# Reshaping a minibinder for holo-[acyl-carrier-protein] synthase

Holo-[acyl-carrier-protein] synthase attaches a phosphopantetheine arm to acyl carrier protein. Our site on it is a largely hydrophobic face, built mostly from strands.

Target sequence: MGILGIGIDVVEIKRIHILIKNIKIKLAHRILSNNELKKYFLTKNTSIFLAKHFAVKEASAKALGIGIQNGIFFNNFELYTEKLGKPKIRFLHNAKLLQKKFNIKHIHVSITKEKNYIHALVILEN

Starting minibinder, 77 residues: DDSGSDPEARRAVKRLARRARRARRANPHGAKTPASKTLIQMIDQLIDILENKPLSPRVQIQAEDALAILIRVFLAQ

The binder lays helices 3 and 4 across target I3, I6, I8, L121 and I123. Target residues are always labelled as such; all others are the binder's. Each step modifies the baseline, the best design so far. All structures and binding changes here are computed, and none is confirmed by measurement.

## Step 1: A35R/R58I/A66M/I69Q

Claim: this variant outbinds the baseline. Agree or disagree?

Result: Disagree; predicted binding is far worse, with no reliable pose. R58I removes a side chain that hydrogen-bonds to target L4's backbone, while A66M and I69Q bring bulk and polarity to target I8. Any of the four substitutions could be responsible.

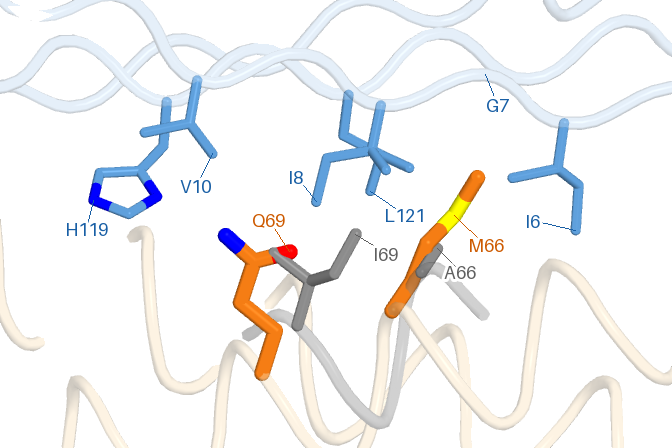
A66M/I69Q near target I8 and V10, with old side chains gray, new ones orange and target residues blue. Only one of the repeated predictions is pictured each time, with dashes for its possible hydrogen bonds; the discussion ignores those that don't recur across predictions.

## Step 2: K53Y

Our budget covers only improved binders. Does K53Y qualify?

Result: It doesn't; predicted binding drops. The loop lysine has no steady target contact, whereas tyrosine rests against target I3. That extra contact doesn't explain the decline.

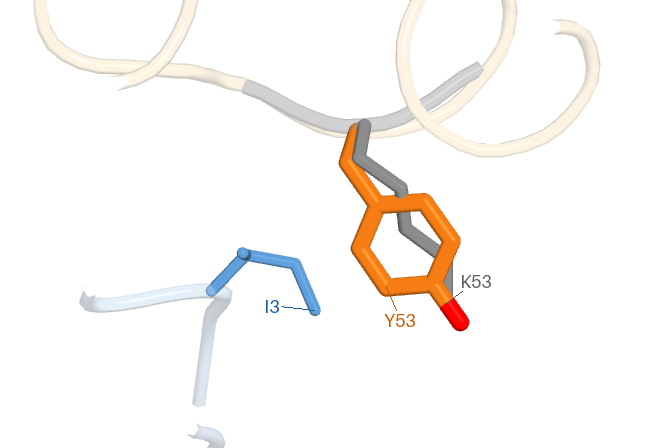
K53Y beside target I3.

## Step 3: V59M

What affinity change is expected from V59M?

Result: A large predicted decrease. Valine nestles against target I3 and I6; with methionine, the binder cannot be placed confidently. The longer side chain may not fit.

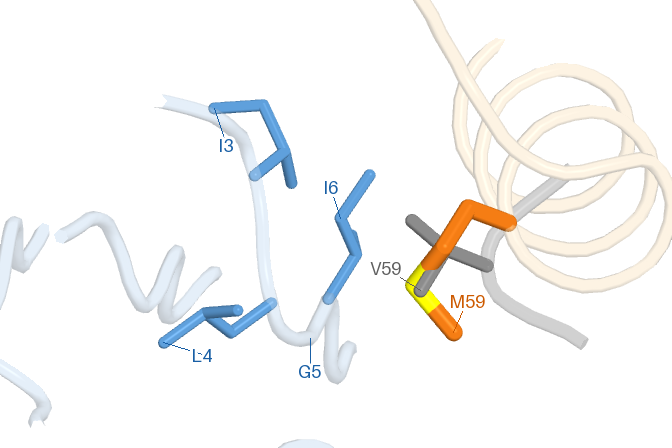
V59M near target I3 and I6.

## Step 4: I69A

Does I69A hold the target more tightly?

Result: Seemingly not; its modelled grip loosens. Isoleucine leans on target I8, which alanine only grazes, so hydrophobic burial is probably lost.

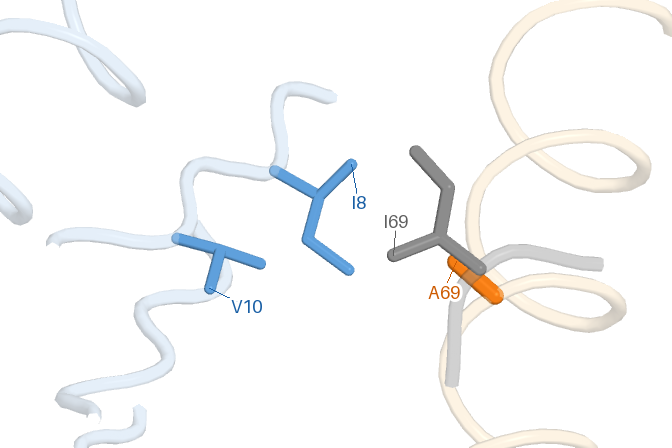
I69A near target I8 and V10.

## Step 5: K14R/A35S/I43M/L67D

True or false: these substitutions weaken binding?

Result: True; predicted binding is much weaker, and the pose is uncertain. Only A35 had a steady contact, a backbone hydrogen bond to target T112 that serine could retain. The charge of L67D might instead unsettle the binder's fold.

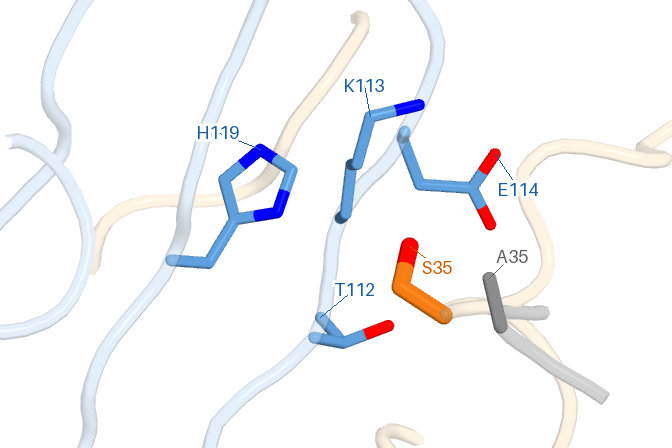
A35S laid onto the earlier pose, near target T112 and K113.

## Step 6: R15K/T33K/E64M/V73I

Claim: this combination beats the baseline. Agree or disagree?

Result: Disagree; computed binding is far worse. Position 73 still meets target H119, and the others have no lasting target contact before or after. The contacts leave this unexplained.

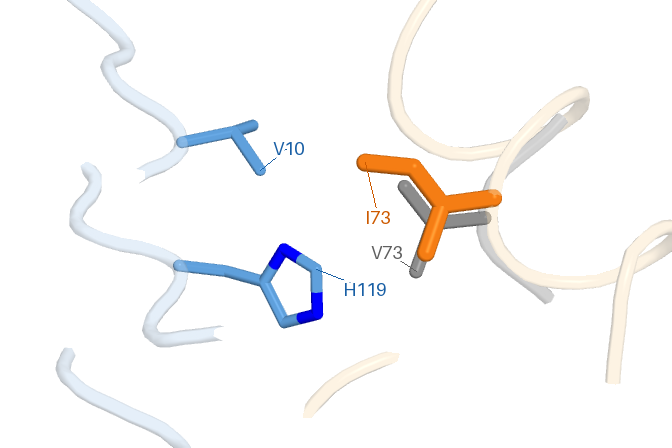
V73I near target V10 and H119.

## Step 7: G30M/K53Y/S56T/R72K

If only improvements earn funding, does this set qualify?

Result: It qualifies; predicted binding rises, making this the new baseline. Of the four, only Y53 settles against the target, at target I3. Meanwhile, M42 loses target I111 and T112, and Q77 loses target E114. Since K53Y alone hurt, the gain apparently depends on one or more of its companions.

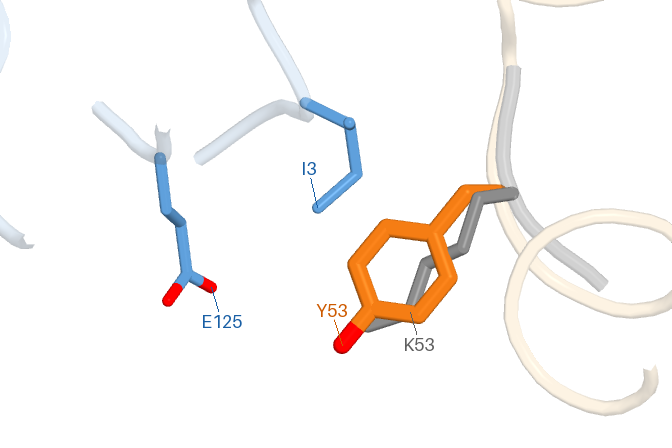
K53Y near target I3 and E125.

## Step 8: R24I/Q45L/A68R/V73I

How is affinity expected to change here?

Result: It is predicted to fall. L45 and I73 keep their predecessors' partners, target I123 and H119, while positions 24 and 68 stay out of steady contact. L39 gains target T112 and M42 regains target I111, so the contacts offer no clear cause.

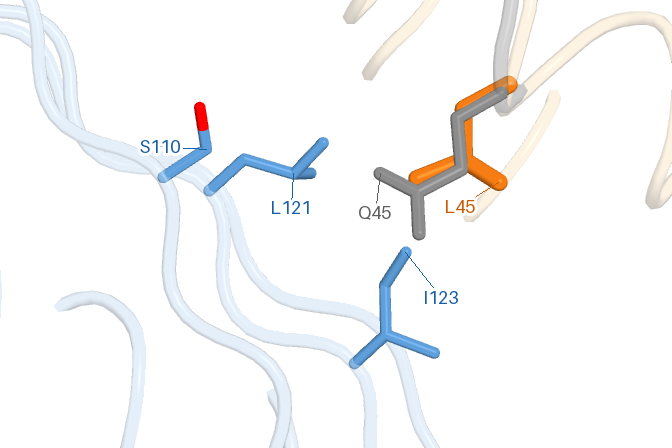
Q45L near target S110, L121 and I123.

## Step 9: M30A/Y53K/P57R/K72R

Does this variant hang on more tightly?

Result: Seemingly not; its predicted grip loosens sharply, and no dependable pose emerges. Y53K removes the ring lying against target I3; the other positions had no steady target contact. Undoing much of step 7 may matter, as may losing the proline that starts helix 4.

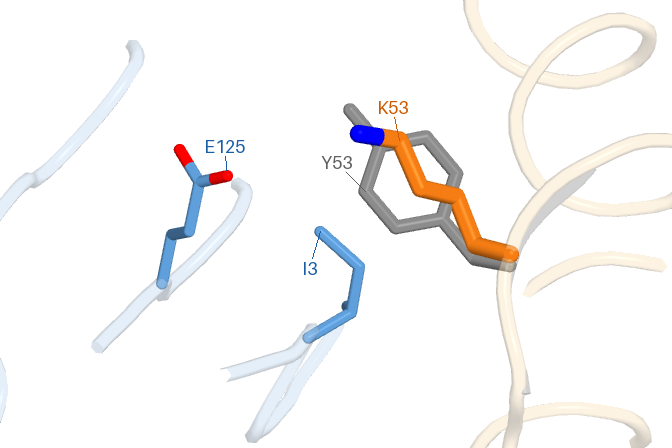
Y53K near target I3 and E125.

## Step 10: V73I

True or false: V73I alone makes a weaker binder?

Result: False; predicted binding barely shifts, and the baseline stays. Both side chains touch target H119, and M42 recovers target I111 and T112. This suggests that the losses in steps 6 and 8 involve the other substitutions.

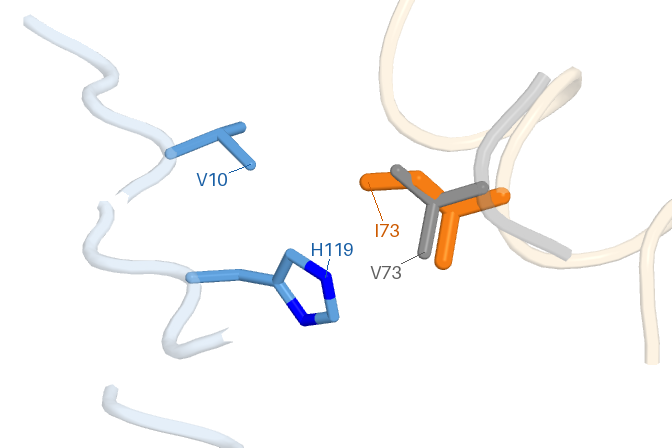
V73I beside target V10 and H119.

## Step 11: Q45K/Y53Q/V59K/A63M

Claim: these substitutions improve binding. Agree or disagree?

Result: Disagree; modelled binding is far worse, with no convincing pose. In the baseline, Q45 meets target I123, Y53 and V59 share target I3, and V59 also covers target I6, which A63 brushes. Burying lysine charges among those isoleucines is plausibly costly, though not tested separately.

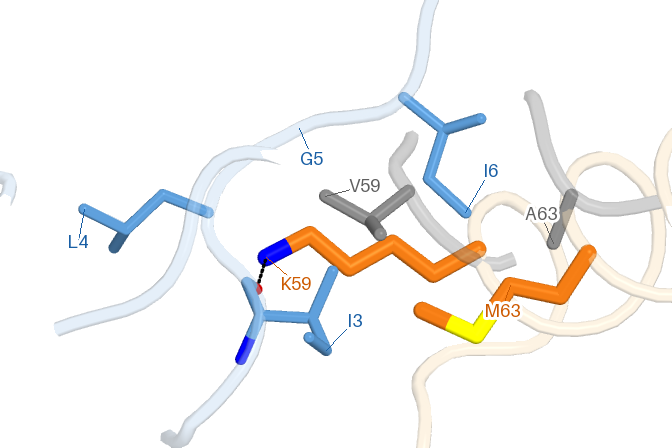
V59K/A63M near target I3 and I6.

## Step 12: M42V/L46F/A66S/I69M

Does this variant earn a place in an improvements-only budget?

Result: No; predicted binding falls steeply, leaving the pose unresolved. M42 and L46 share target L121, while A66 and I69 share target I8. Reshaping both clusters at once probably spoils their fit.

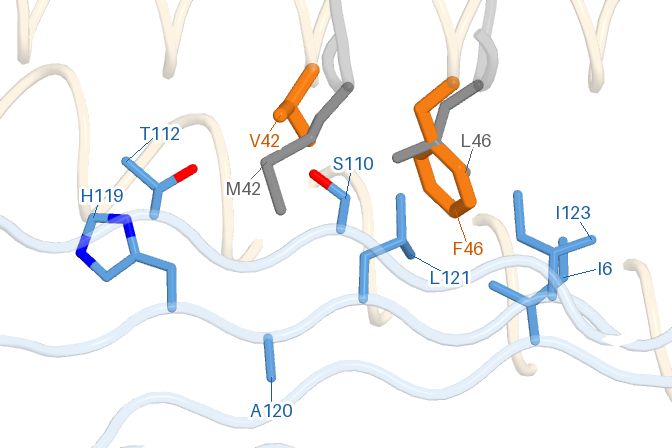
M42V/L46F near target I6, S110 and L121.

## Step 13: N27K

What should we expect N27K to do to affinity?

Result: A predicted increase, so N27K joins the baseline. Neither side chain at this loop position steadily touches the target, but Q77 regains target E114. The benefit may be indirect, perhaps through loop shape or charge.

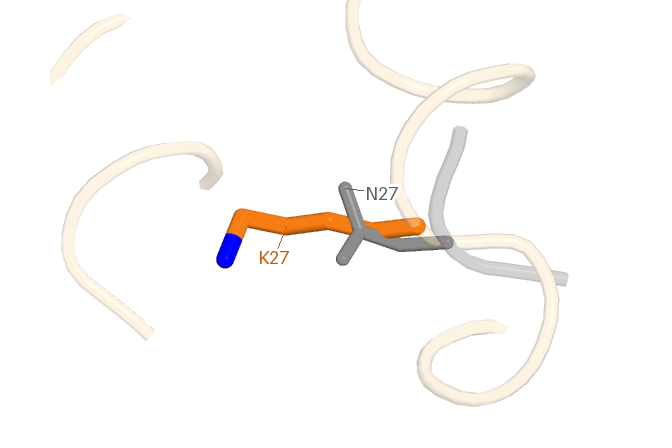
N27K, with no target residue close enough to draw.

## Step 14: V73I

Does V73I tighten this baseline's hold?

Result: Seemingly not; the computed grip stays similar, so valine remains. Contact with target H119 persists, while Q77 loses target E114. The extra carbon again seems tolerated without helping.

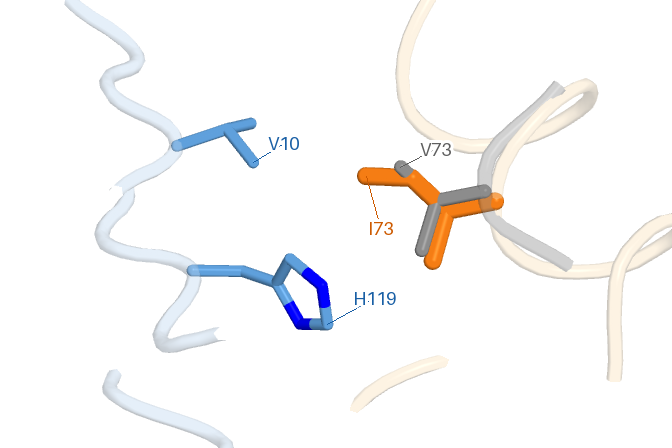
V73I with target V10 and H119.

## Step 15: M42T/Q45V/R58Q/A66F

True or false: this combination binds more weakly?

Result: True; predicted binding is far weaker, without a trustworthy pose. Threonine and valine, both poor helix formers, shorten the side chains facing target L121 and I123. Glutamine may miss arginine's bond to target L4, and phenylalanine may crowd target I8.

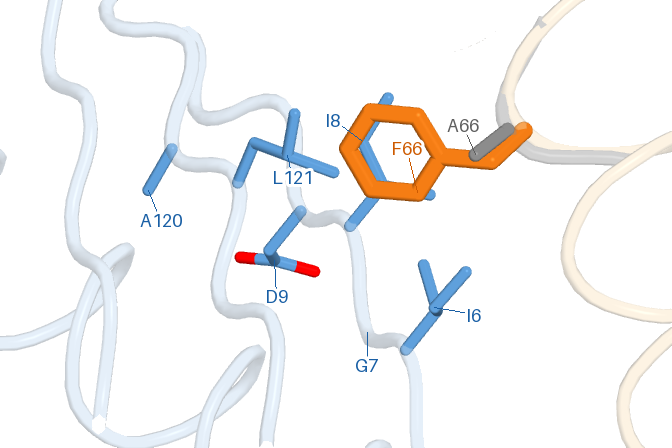
A66F laid onto the earlier pose, near target I6, I8 and L121.

## Step 16: L46W/Q62F/A66I/L70F

Claim: this variant is the better binder. Agree or disagree?

Result: Disagree; predicted binding is much worse, and its placement is unclear. Q62F removes the amide that hydrogen-bonds to the backbone of target I6 and target K62. The other substitutions enlarge residues already touching target I6, I8 or L121, possibly overfilling the interface.

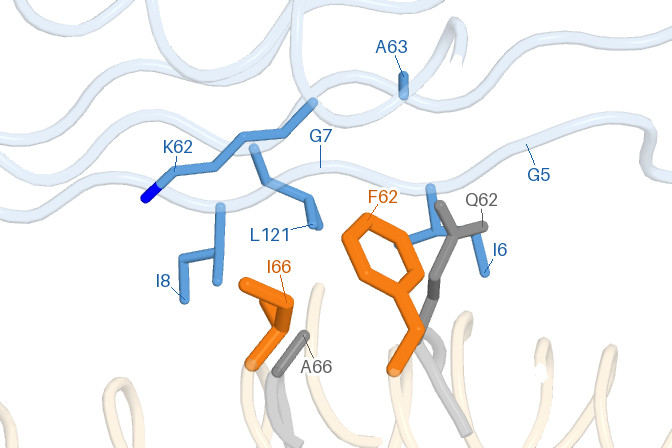
Q62F/A66I laid onto the earlier pose, near target I6, I8 and K62.

## Step 17: Q45W/R58H/Q62W/Q77N

With money only for stronger binders, does this one qualify?

Result: It doesn't; computed binding plunges, and no firm pose is found. Both R58 and Q62, which hydrogen-bond to the target backbone, are replaced. That is a plausible cause, though the changes facing target I123 and E114 may contribute.

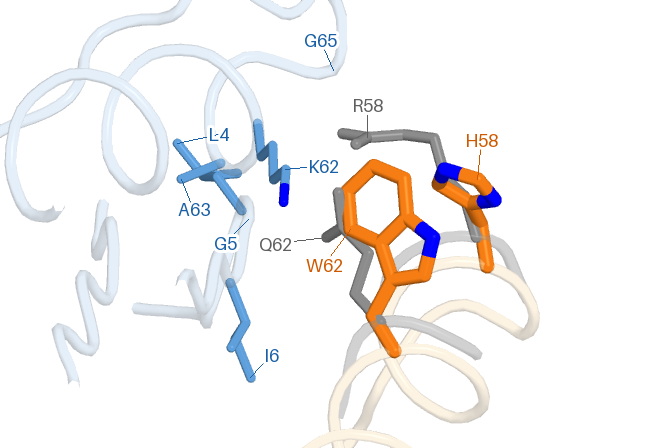
Q62W/R58H near target L4, I6 and K62.

## Step 18: Q45L

What is the expected affinity change for Q45L alone?

Result: A predicted decrease. Leucine touches target I123 as glutamine did, but I49 loses its contact with that residue. The branched side chain may get in its neighbour's way.

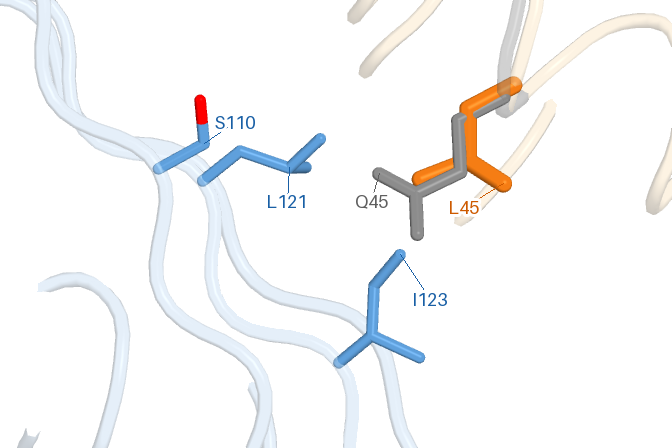
Q45L beside target S110, L121 and I123.

## Step 19: L55I

Does L55I grip the target more firmly?

Result: Seemingly not; its predicted hold weakens greatly. Leucine sits against target I3, which isoleucine scarcely reaches. Their size is the same, so the position of the branch probably matters.

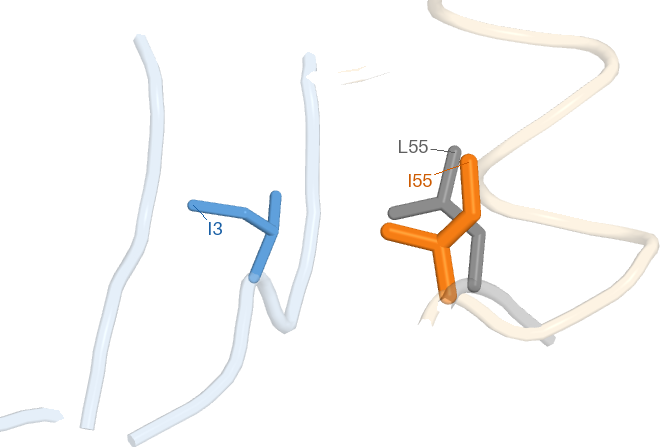
L55I beside target I3.

## The final design

The overall best comes from step 13 and carries N27K/G30M/K53Y/S56T/R72K. It is predicted to bind far better than the start, with a confidently modelled interface.

Final sequence: DDSGSDPEARRAVKRLARRARRARRAKPHMAKTPASKTLIQMIDQLIDILENYPLTPRVQIQAEDALAILIKVFLAQ

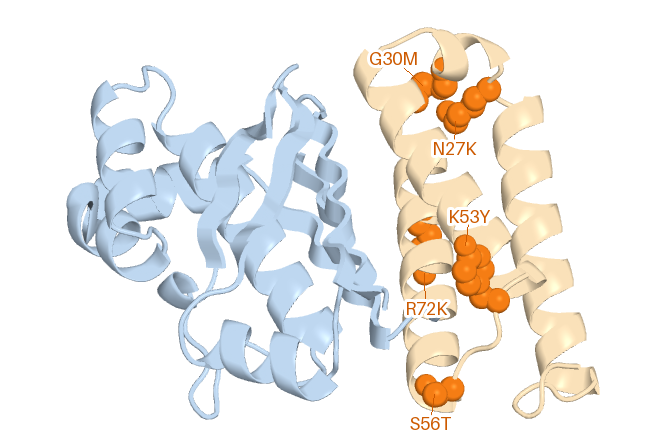
The final complex, with the target pale blue, the binder pale orange and side chains that differ from the start as orange spheres.

## What this target wants

The predictions favor closely fitted hydrophobic side chains. The clearest evidence comes from single substitutions: keep leucine at 55 against target I3, compact valine at 59 against target I3 and I6, and isoleucine rather than alanine at 69 against target I8. At 45, glutamine is favored over leucine, while 73 accepts valine or isoleucine.

M42, L46, I49, small A66 and L70 complete the hydrophobic face, with A35 and T38 at target T112. R58 and Q62 supply polar groups for the target's backbone. The models support keeping these, although none was changed alone.

At the edges, the predictions favor K27, and Y53 in the company of M30, T56 and K72. They argue against combinations that add bulk or charge to the hydrophobic face, or that remove its hydrogen-bonding side chains.